# Designing a minibinder against Cmr5

The target is Cmr5, a protein associated with the CRISPR type III-B/RAMP module.

Target sequence: MLRSLEQERAKYAWECIQEVKEEGEELQKNYNSYVKKAPTLIQTNGLPNALAFYYNRRKREKAYELLYKHIADWNQVKRIRGDKEFLLWIVEDASSMDVFQVTGEVIALLNWMKRFAEAELKGEET

Starting design, a minibinder of 65 residues: MSSFDLFFDLLYNYENGGAFTKEDLKELARLLLETDDPDKSDLIFKVFSAAYNQIQAEERKKELQ

Co-folded model of the target and the binder:
Amino acid sequence: MLRSLEQERAKYAWECIQEVKEEGEELQKNYNSYVKKAPTLIQTNGLPNALAFYYNRRKREKAYELLYKHIADWNQVKRIRGDKEFLLWIVEDASSMDVFQVTGEVIALLNWMKRFAEAELKGEET
Amino acid sequence: MSSFDLFFDLLYNYENGGAFTKEDLKELARLLLETDDPDKSDLIFKVFSAAYNQIQAEERKKELQ
């Protein structure tokens, strides 16, 4: 069966949201809020800054840890980055072109994740 | 020499308005990965964000020549 990149992106996003759905309501509400804001945070502050922010908050809030993990584990990100830790790779190794390409892949993924989070997770708008 | 001795130098630089290099940013990223204390981590992030924004502003300035 042939799949487009958009179909693969949607499938992975769905799987990420289903993982979050297995968590408690507080975590679901937090993840839902954070994934909705993530595209804007990345666009205004840059991906390296956003990654550092999520990583910094991970031990206080599992929702940030999961969001960082989901972004880092996306196959189209790993294809460009390789096996290195994302925050280290983007600061130490990535060229400007790499950062540009990876940012595009991350935002495209987040647009699907945001749609599924809105539909599936607690904390949807009234 | 511990990574955290380097952070105190970077923190001093941050407090005094000094310039950051890409090597400084690499050290700050590694410190974020090493640090488990949330309060220390928050401080490292503040310095990381300031350094990143400064470096990006400097690169943008070069592009506007």

Every structure and outcome here comes from computational prediction, with nothing measured in an experiment.

The binder meets the target with its second and third helices. On helix 2, Leu25, Lys26 and Ala29 gather around target Val91, and Arg30 pairs with target Glu92. Binder Leu32 and Leu33 cover a largely nonpolar patch that includes target Ala52, Tyr55, Leu87 and Leu88. On helix 3, Phe45 and Phe48 rest against target Ala52, while Asp39 and Asp42 pair with target Arg60. Polar side chains along this helix hydrogen bond to target Asn49 and Asn56. Each mutant is built on the current lead, initially this design, and compared with it.

1. Binder Arg30 to Lys, together with Pro38 to Leu, leaves predicted binding about the same. Lysine gives up contact with target Leu88 but keeps the salt bridge to Glu92, and leucine lies against target Lys59 and Arg60. Neither mutation is kept.

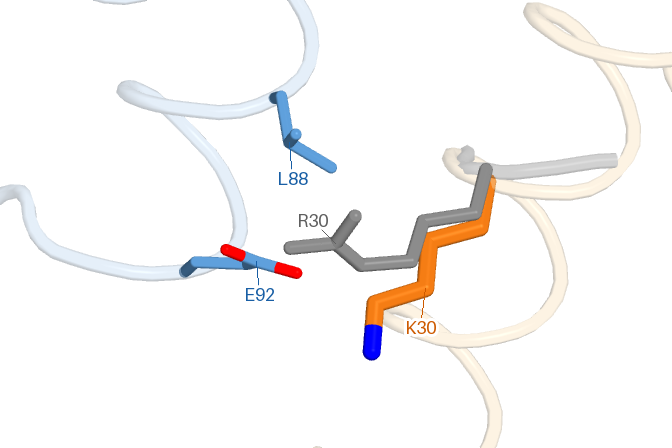
Arg30 to Lys, with the old side chain in gray, the new one in orange, and target Leu88 and Glu92 in blue. These views use one predicted model apiece and draw its polar contacts as dashes; some don't hold up in repeat predictions, and the text doesn't count them.

2. Arg30 to Leu underperforms in silico. Leucine still touches target Leu88 but cannot pair with Glu92. Although binder Lys26 takes up that salt bridge, nearby packing thins, suggesting that position 30 is better served by a polar side chain.

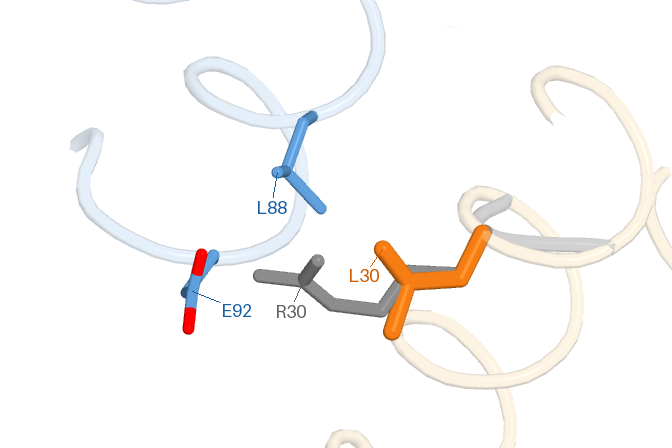
Arg30 to Leu, with target Leu88 and Glu92.

3. With Arg30 to His, predicted affinity holds roughly steady. Histidine touches target Leu88 and hydrogen bonds to Glu92, so a polar link to this glutamate may be enough without a full charge. Arg30 stays.

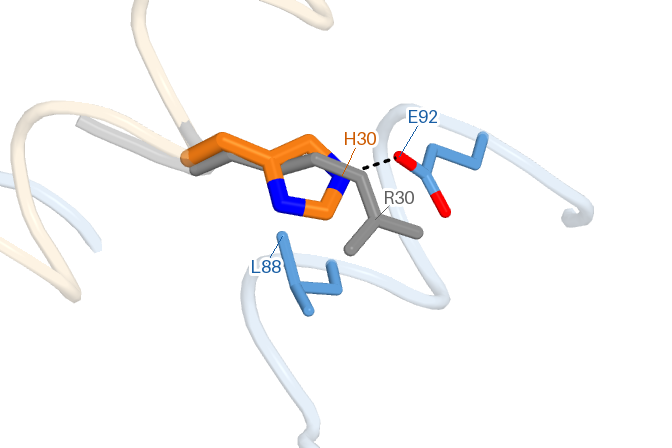
Arg30 to His, with target Leu88 and Glu92.

4. The Leu33 to Val mutant is predicted to bind more tightly and becomes the current lead. Valine remains against target Tyr55 and Leu88 but no longer reaches Glu85 or Leu87. Lost contacts do not readily explain a gain, though a compact nonpolar group may fit more comfortably.

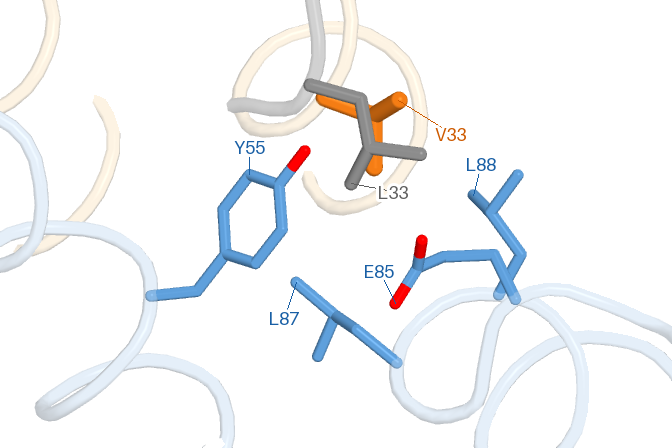
Leu33 to Val, with target Tyr55, Glu85, Leu87 and Leu88.

5. Asp42 to Glu plus Tyr52 to Ser makes predicted affinity fall sharply. The longer acid moves its salt bridge from target Arg60 to Arg57. Serine hydrogen bonds to target Asn49 but cannot replace the ring that covered Pro48 and Asn49. Either mutation could be responsible.

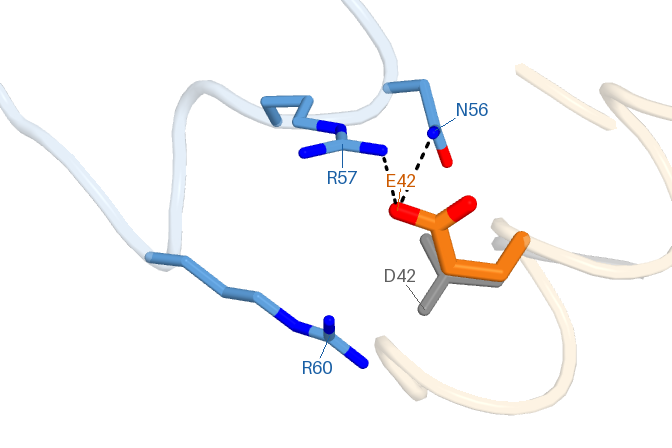
Asp42 to Glu, with target Asn56, Arg57 and Arg60.

6. Ser49 to Gln reduces predicted binding. The binder's serine hydrogen bonds to target Asn49, whereas glutamine only grazes it, probably being too long for the gap. A new bond from binder Asn53 to the same partner does not compensate.

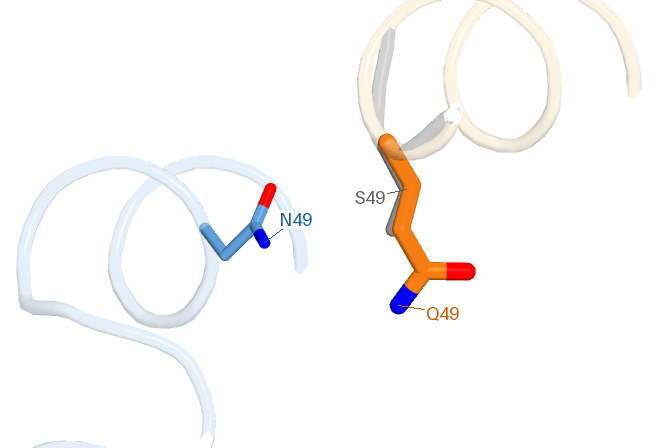
Ser49 to Gln, with target Asn49.

7. The Ser41 to Arg mutant is expected to be a weaker binder. Arginine preserves hydrogen bonding to target Asn56 but brings a positive charge close to target Arg60, which loses its salt bridge with binder Asp39. Repulsion and crowding are plausible causes.

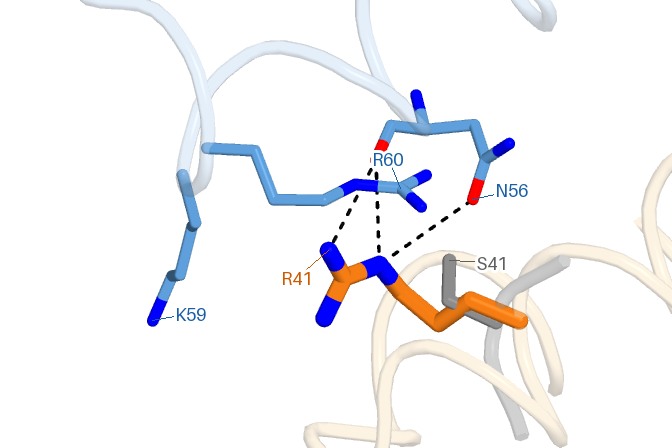
Ser41 to Arg, with target Asn56, Lys59 and Arg60.

8. Predicted affinity falls with Leu32 to Val. Leucine spans target Ala52 and Leu87, while valine keeps Leu87 but trades Ala52 for Tyr55. The shortening that helps at binder position 33 seems to leave its neighbor without enough reach.

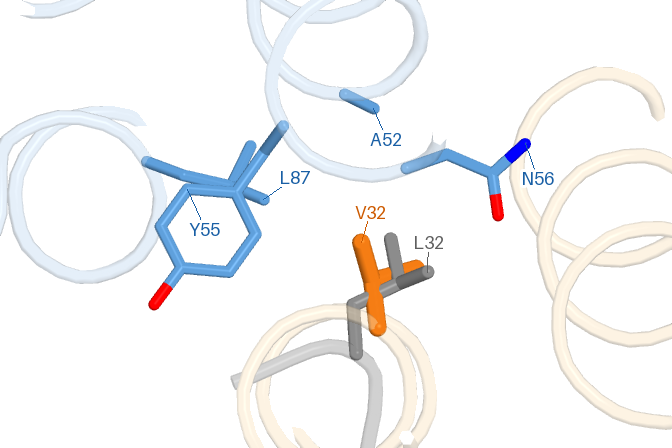
Leu32 to Val, with target Ala52, Tyr55, Asn56 and Leu87.

9. Leu32 to Gln greatly reduces predicted binding. Glutamine still touches target Leu87 and gains a hydrogen bond to Asn56, but leaves Ala52. A polar amide is costly to strip of water, and the new bond apparently cannot repay the lost hydrophobic fit.

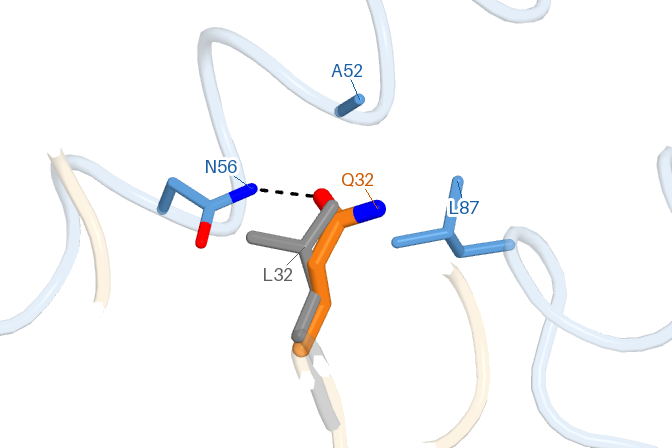
Leu32 to Gln, with target Ala52, Asn56 and Leu87.

10. Leu32 to Trp, combined with Ser41 to Thr, underperforms by a wide margin in silico. The binder cannot be placed reliably, so its new contacts are unknown. Tryptophan may be too bulky for the space by target Ala52 and Leu87, but threonine could also disturb the bond to target Asn56.

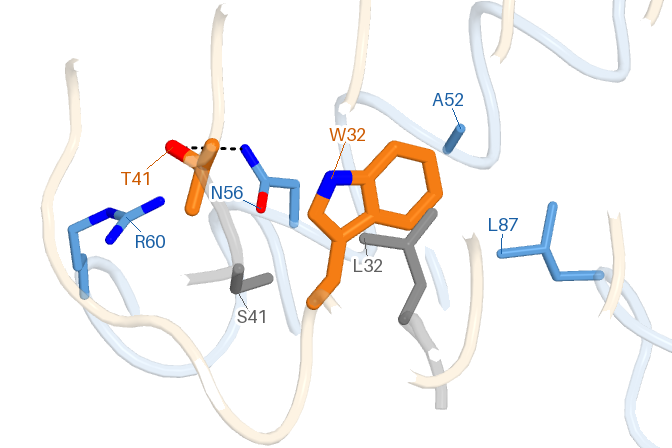
Leu32 to Trp and Ser41 to Thr, with target Ala52, Asn56, Arg60 and Leu87.

11. With Val33 to Gly, the design is predicted to bind more weakly. Backbone hydrogen bonds form to target Arg58 and Lys59, but no side chain remains to cover Tyr55 and Leu88. Glycine also tends to loosen helices, so this position appears to need some nonpolar bulk.

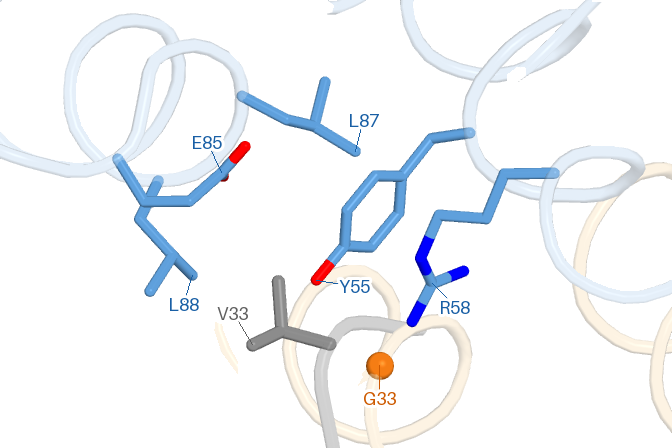
Val33 to Gly, with target Tyr55, Arg58, Glu85, Leu87 and Leu88.

12. Thr35 to Val and Asn53 to His together leave predicted binding essentially unchanged. Loop position 35 makes no lasting contact in either form. On helix 3, asparagine only brushes target Asn45 and Asn49, whereas histidine rests on Asn45 and hydrogen bonds to it. The pair brings no net benefit and is dropped.

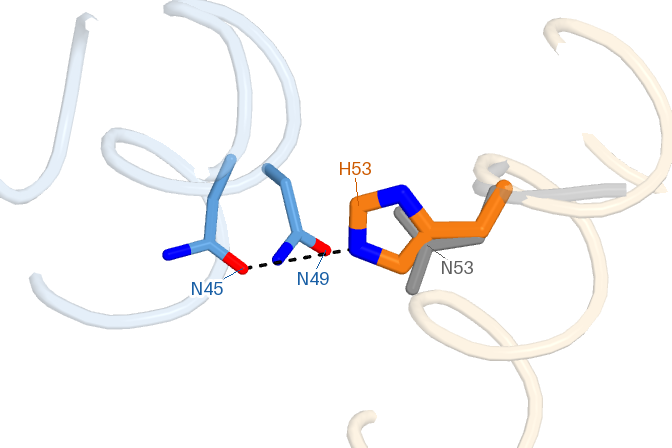
Asn53 to His, with target Asn45 and Asn49.

13. Phe48 to Val sends predicted affinity steeply down. The phenylalanine ring bridges target Ala52 and Val91, and without it no dependable arrangement of the complex emerges. This suggests that the ring is an anchor that valine is too small to replace.

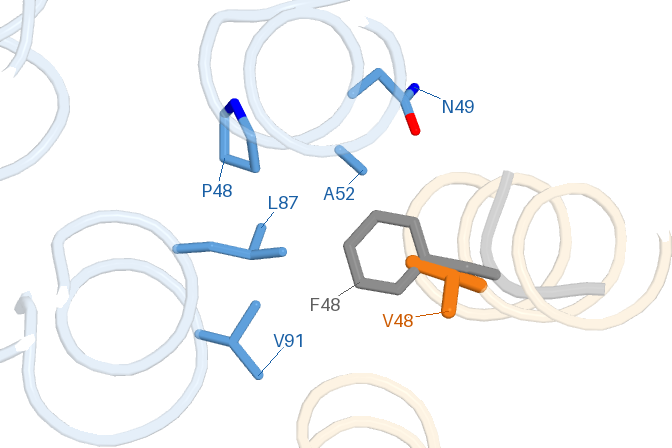
Phe48 to Val, with target Pro48, Asn49, Ala52, Leu87 and Val91.

14. Asp9 to Lys with Asn53 to His outperforms the current lead in silico, and both mutations are carried forward. Histidine lies against target Asn45 and now hydrogen bonds to Asn49. Position 9, on binder helix 1, has no stable target contact before or after. Because His53 gives no gain alongside Val35, the charge reversal may help indirectly, but the contacts cannot assign the credit.

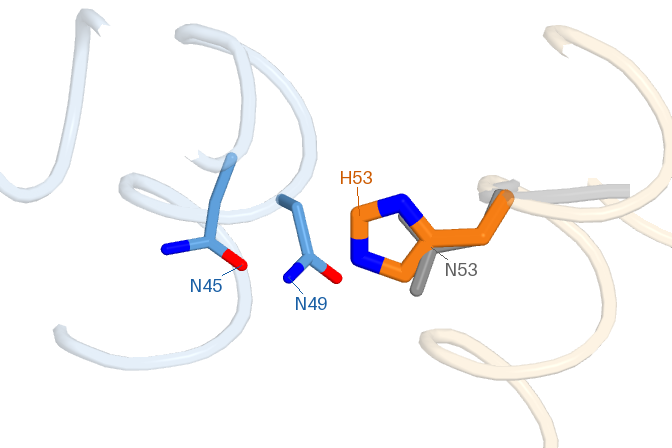
Asn53 to His, with target Asn45 and Asn49.

15. The mutant combining Asp39 to Thr and Phe48 to Met is expected to be a much weaker binder. Threonine forfeits the salt bridge to target Arg60, and flexible methionine reaches target Ala52 but not Val91. Both losses may contribute.

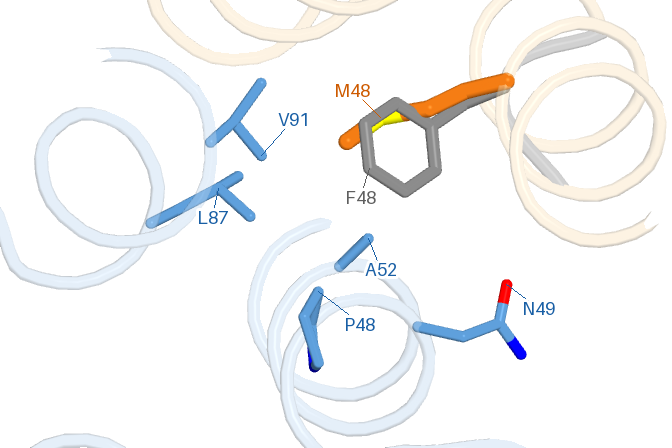
Phe48 to Met, with target Pro48, Asn49, Ala52, Leu87 and Val91.

16. Ser41 to Tyr with His53 to Ser strongly reduces predicted binding. Tyrosine leans on target Asn56 and Lys59 without the hydrogen bonds that Ser41 makes to them. At binder position 53, the short serine loses touch with target Asn45 and Asn49. The two effects cannot be separated.

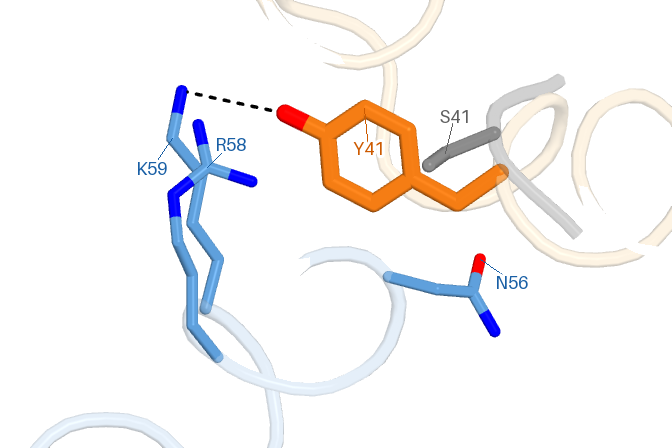
Ser41 to Tyr, with target Asn56, Arg58 and Lys59.

17. With Leu32 to Asn and Ser49 to Asn, the design is predicted to bind far more weakly. Binder position 49 keeps a hydrogen bond to target Asn49, while binder Asn32 abandons target Ala52 and bonds to Asn56. The resemblance to Gln32 points toward position 32, though neither mutation is tested alone.

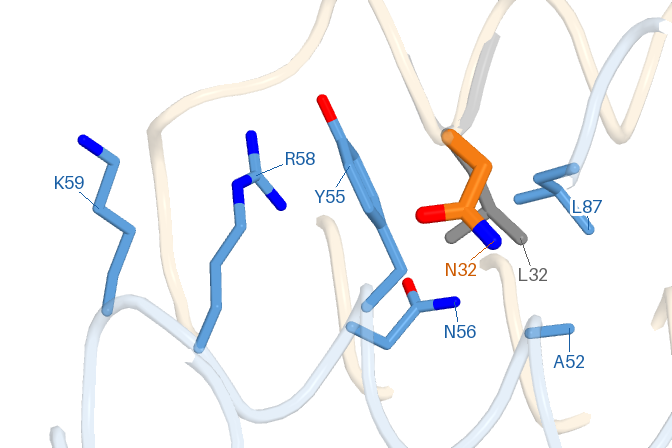
Leu32 to Asn, with target Ala52, Tyr55, Asn56, Arg58, Lys59 and Leu87.

The best design overall is mutant 14, which carries Asp9 to Lys, Leu33 to Val and Asn53 to His. Its interface is modelled with confidence, and it is predicted to bind more tightly than the starting design.

Final sequence: MSSFDLFFKLLYNYENGGAFTKEDLKELARLLVETDDPDKSDLIFKVFSAAYHQIQAEERKKELQ

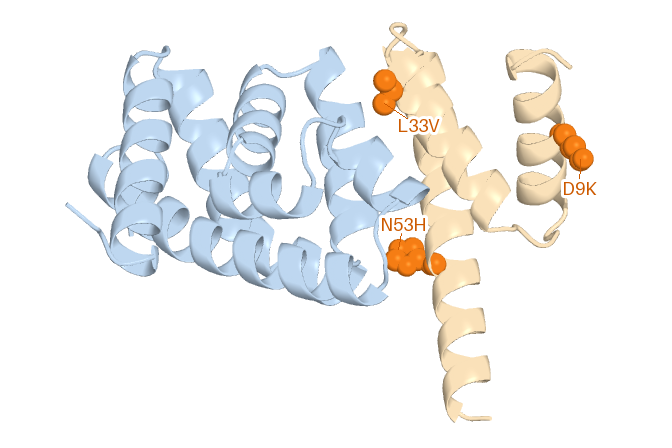
The final complex, with the target in pale blue, the binder in pale orange, and side chains that differ from the start as orange spheres.

The predictions favor a binder with a closely fitted hydrophobic center. Binder Leu32 spans target Ala52 and Leu87, the ring of Phe48 joins target Ala52 to Val91, and the compact Val33 covers target Tyr55 and Leu88. Binder Phe45 and Tyr52 add aromatic packing, though neither is tested alone.

Around this center, they favor a polar partner for target Glu92 at binder position 30, and small serines at 41 and 49 to hydrogen bond with target Asn56 and Asn49. Evidence from paired mutations also supports aspartates at 39 and 42 facing target Arg60, and His53 in combination with Lys9.

The predictions argue against shortening Leu32 or making it polar, shrinking Phe48, removing the side chain at 33, and placing leucine at 30, a long amide at 49 or a bulky positive residue at 41. A new hydrogen bond is not expected to make up for lost packing at the center of this interface.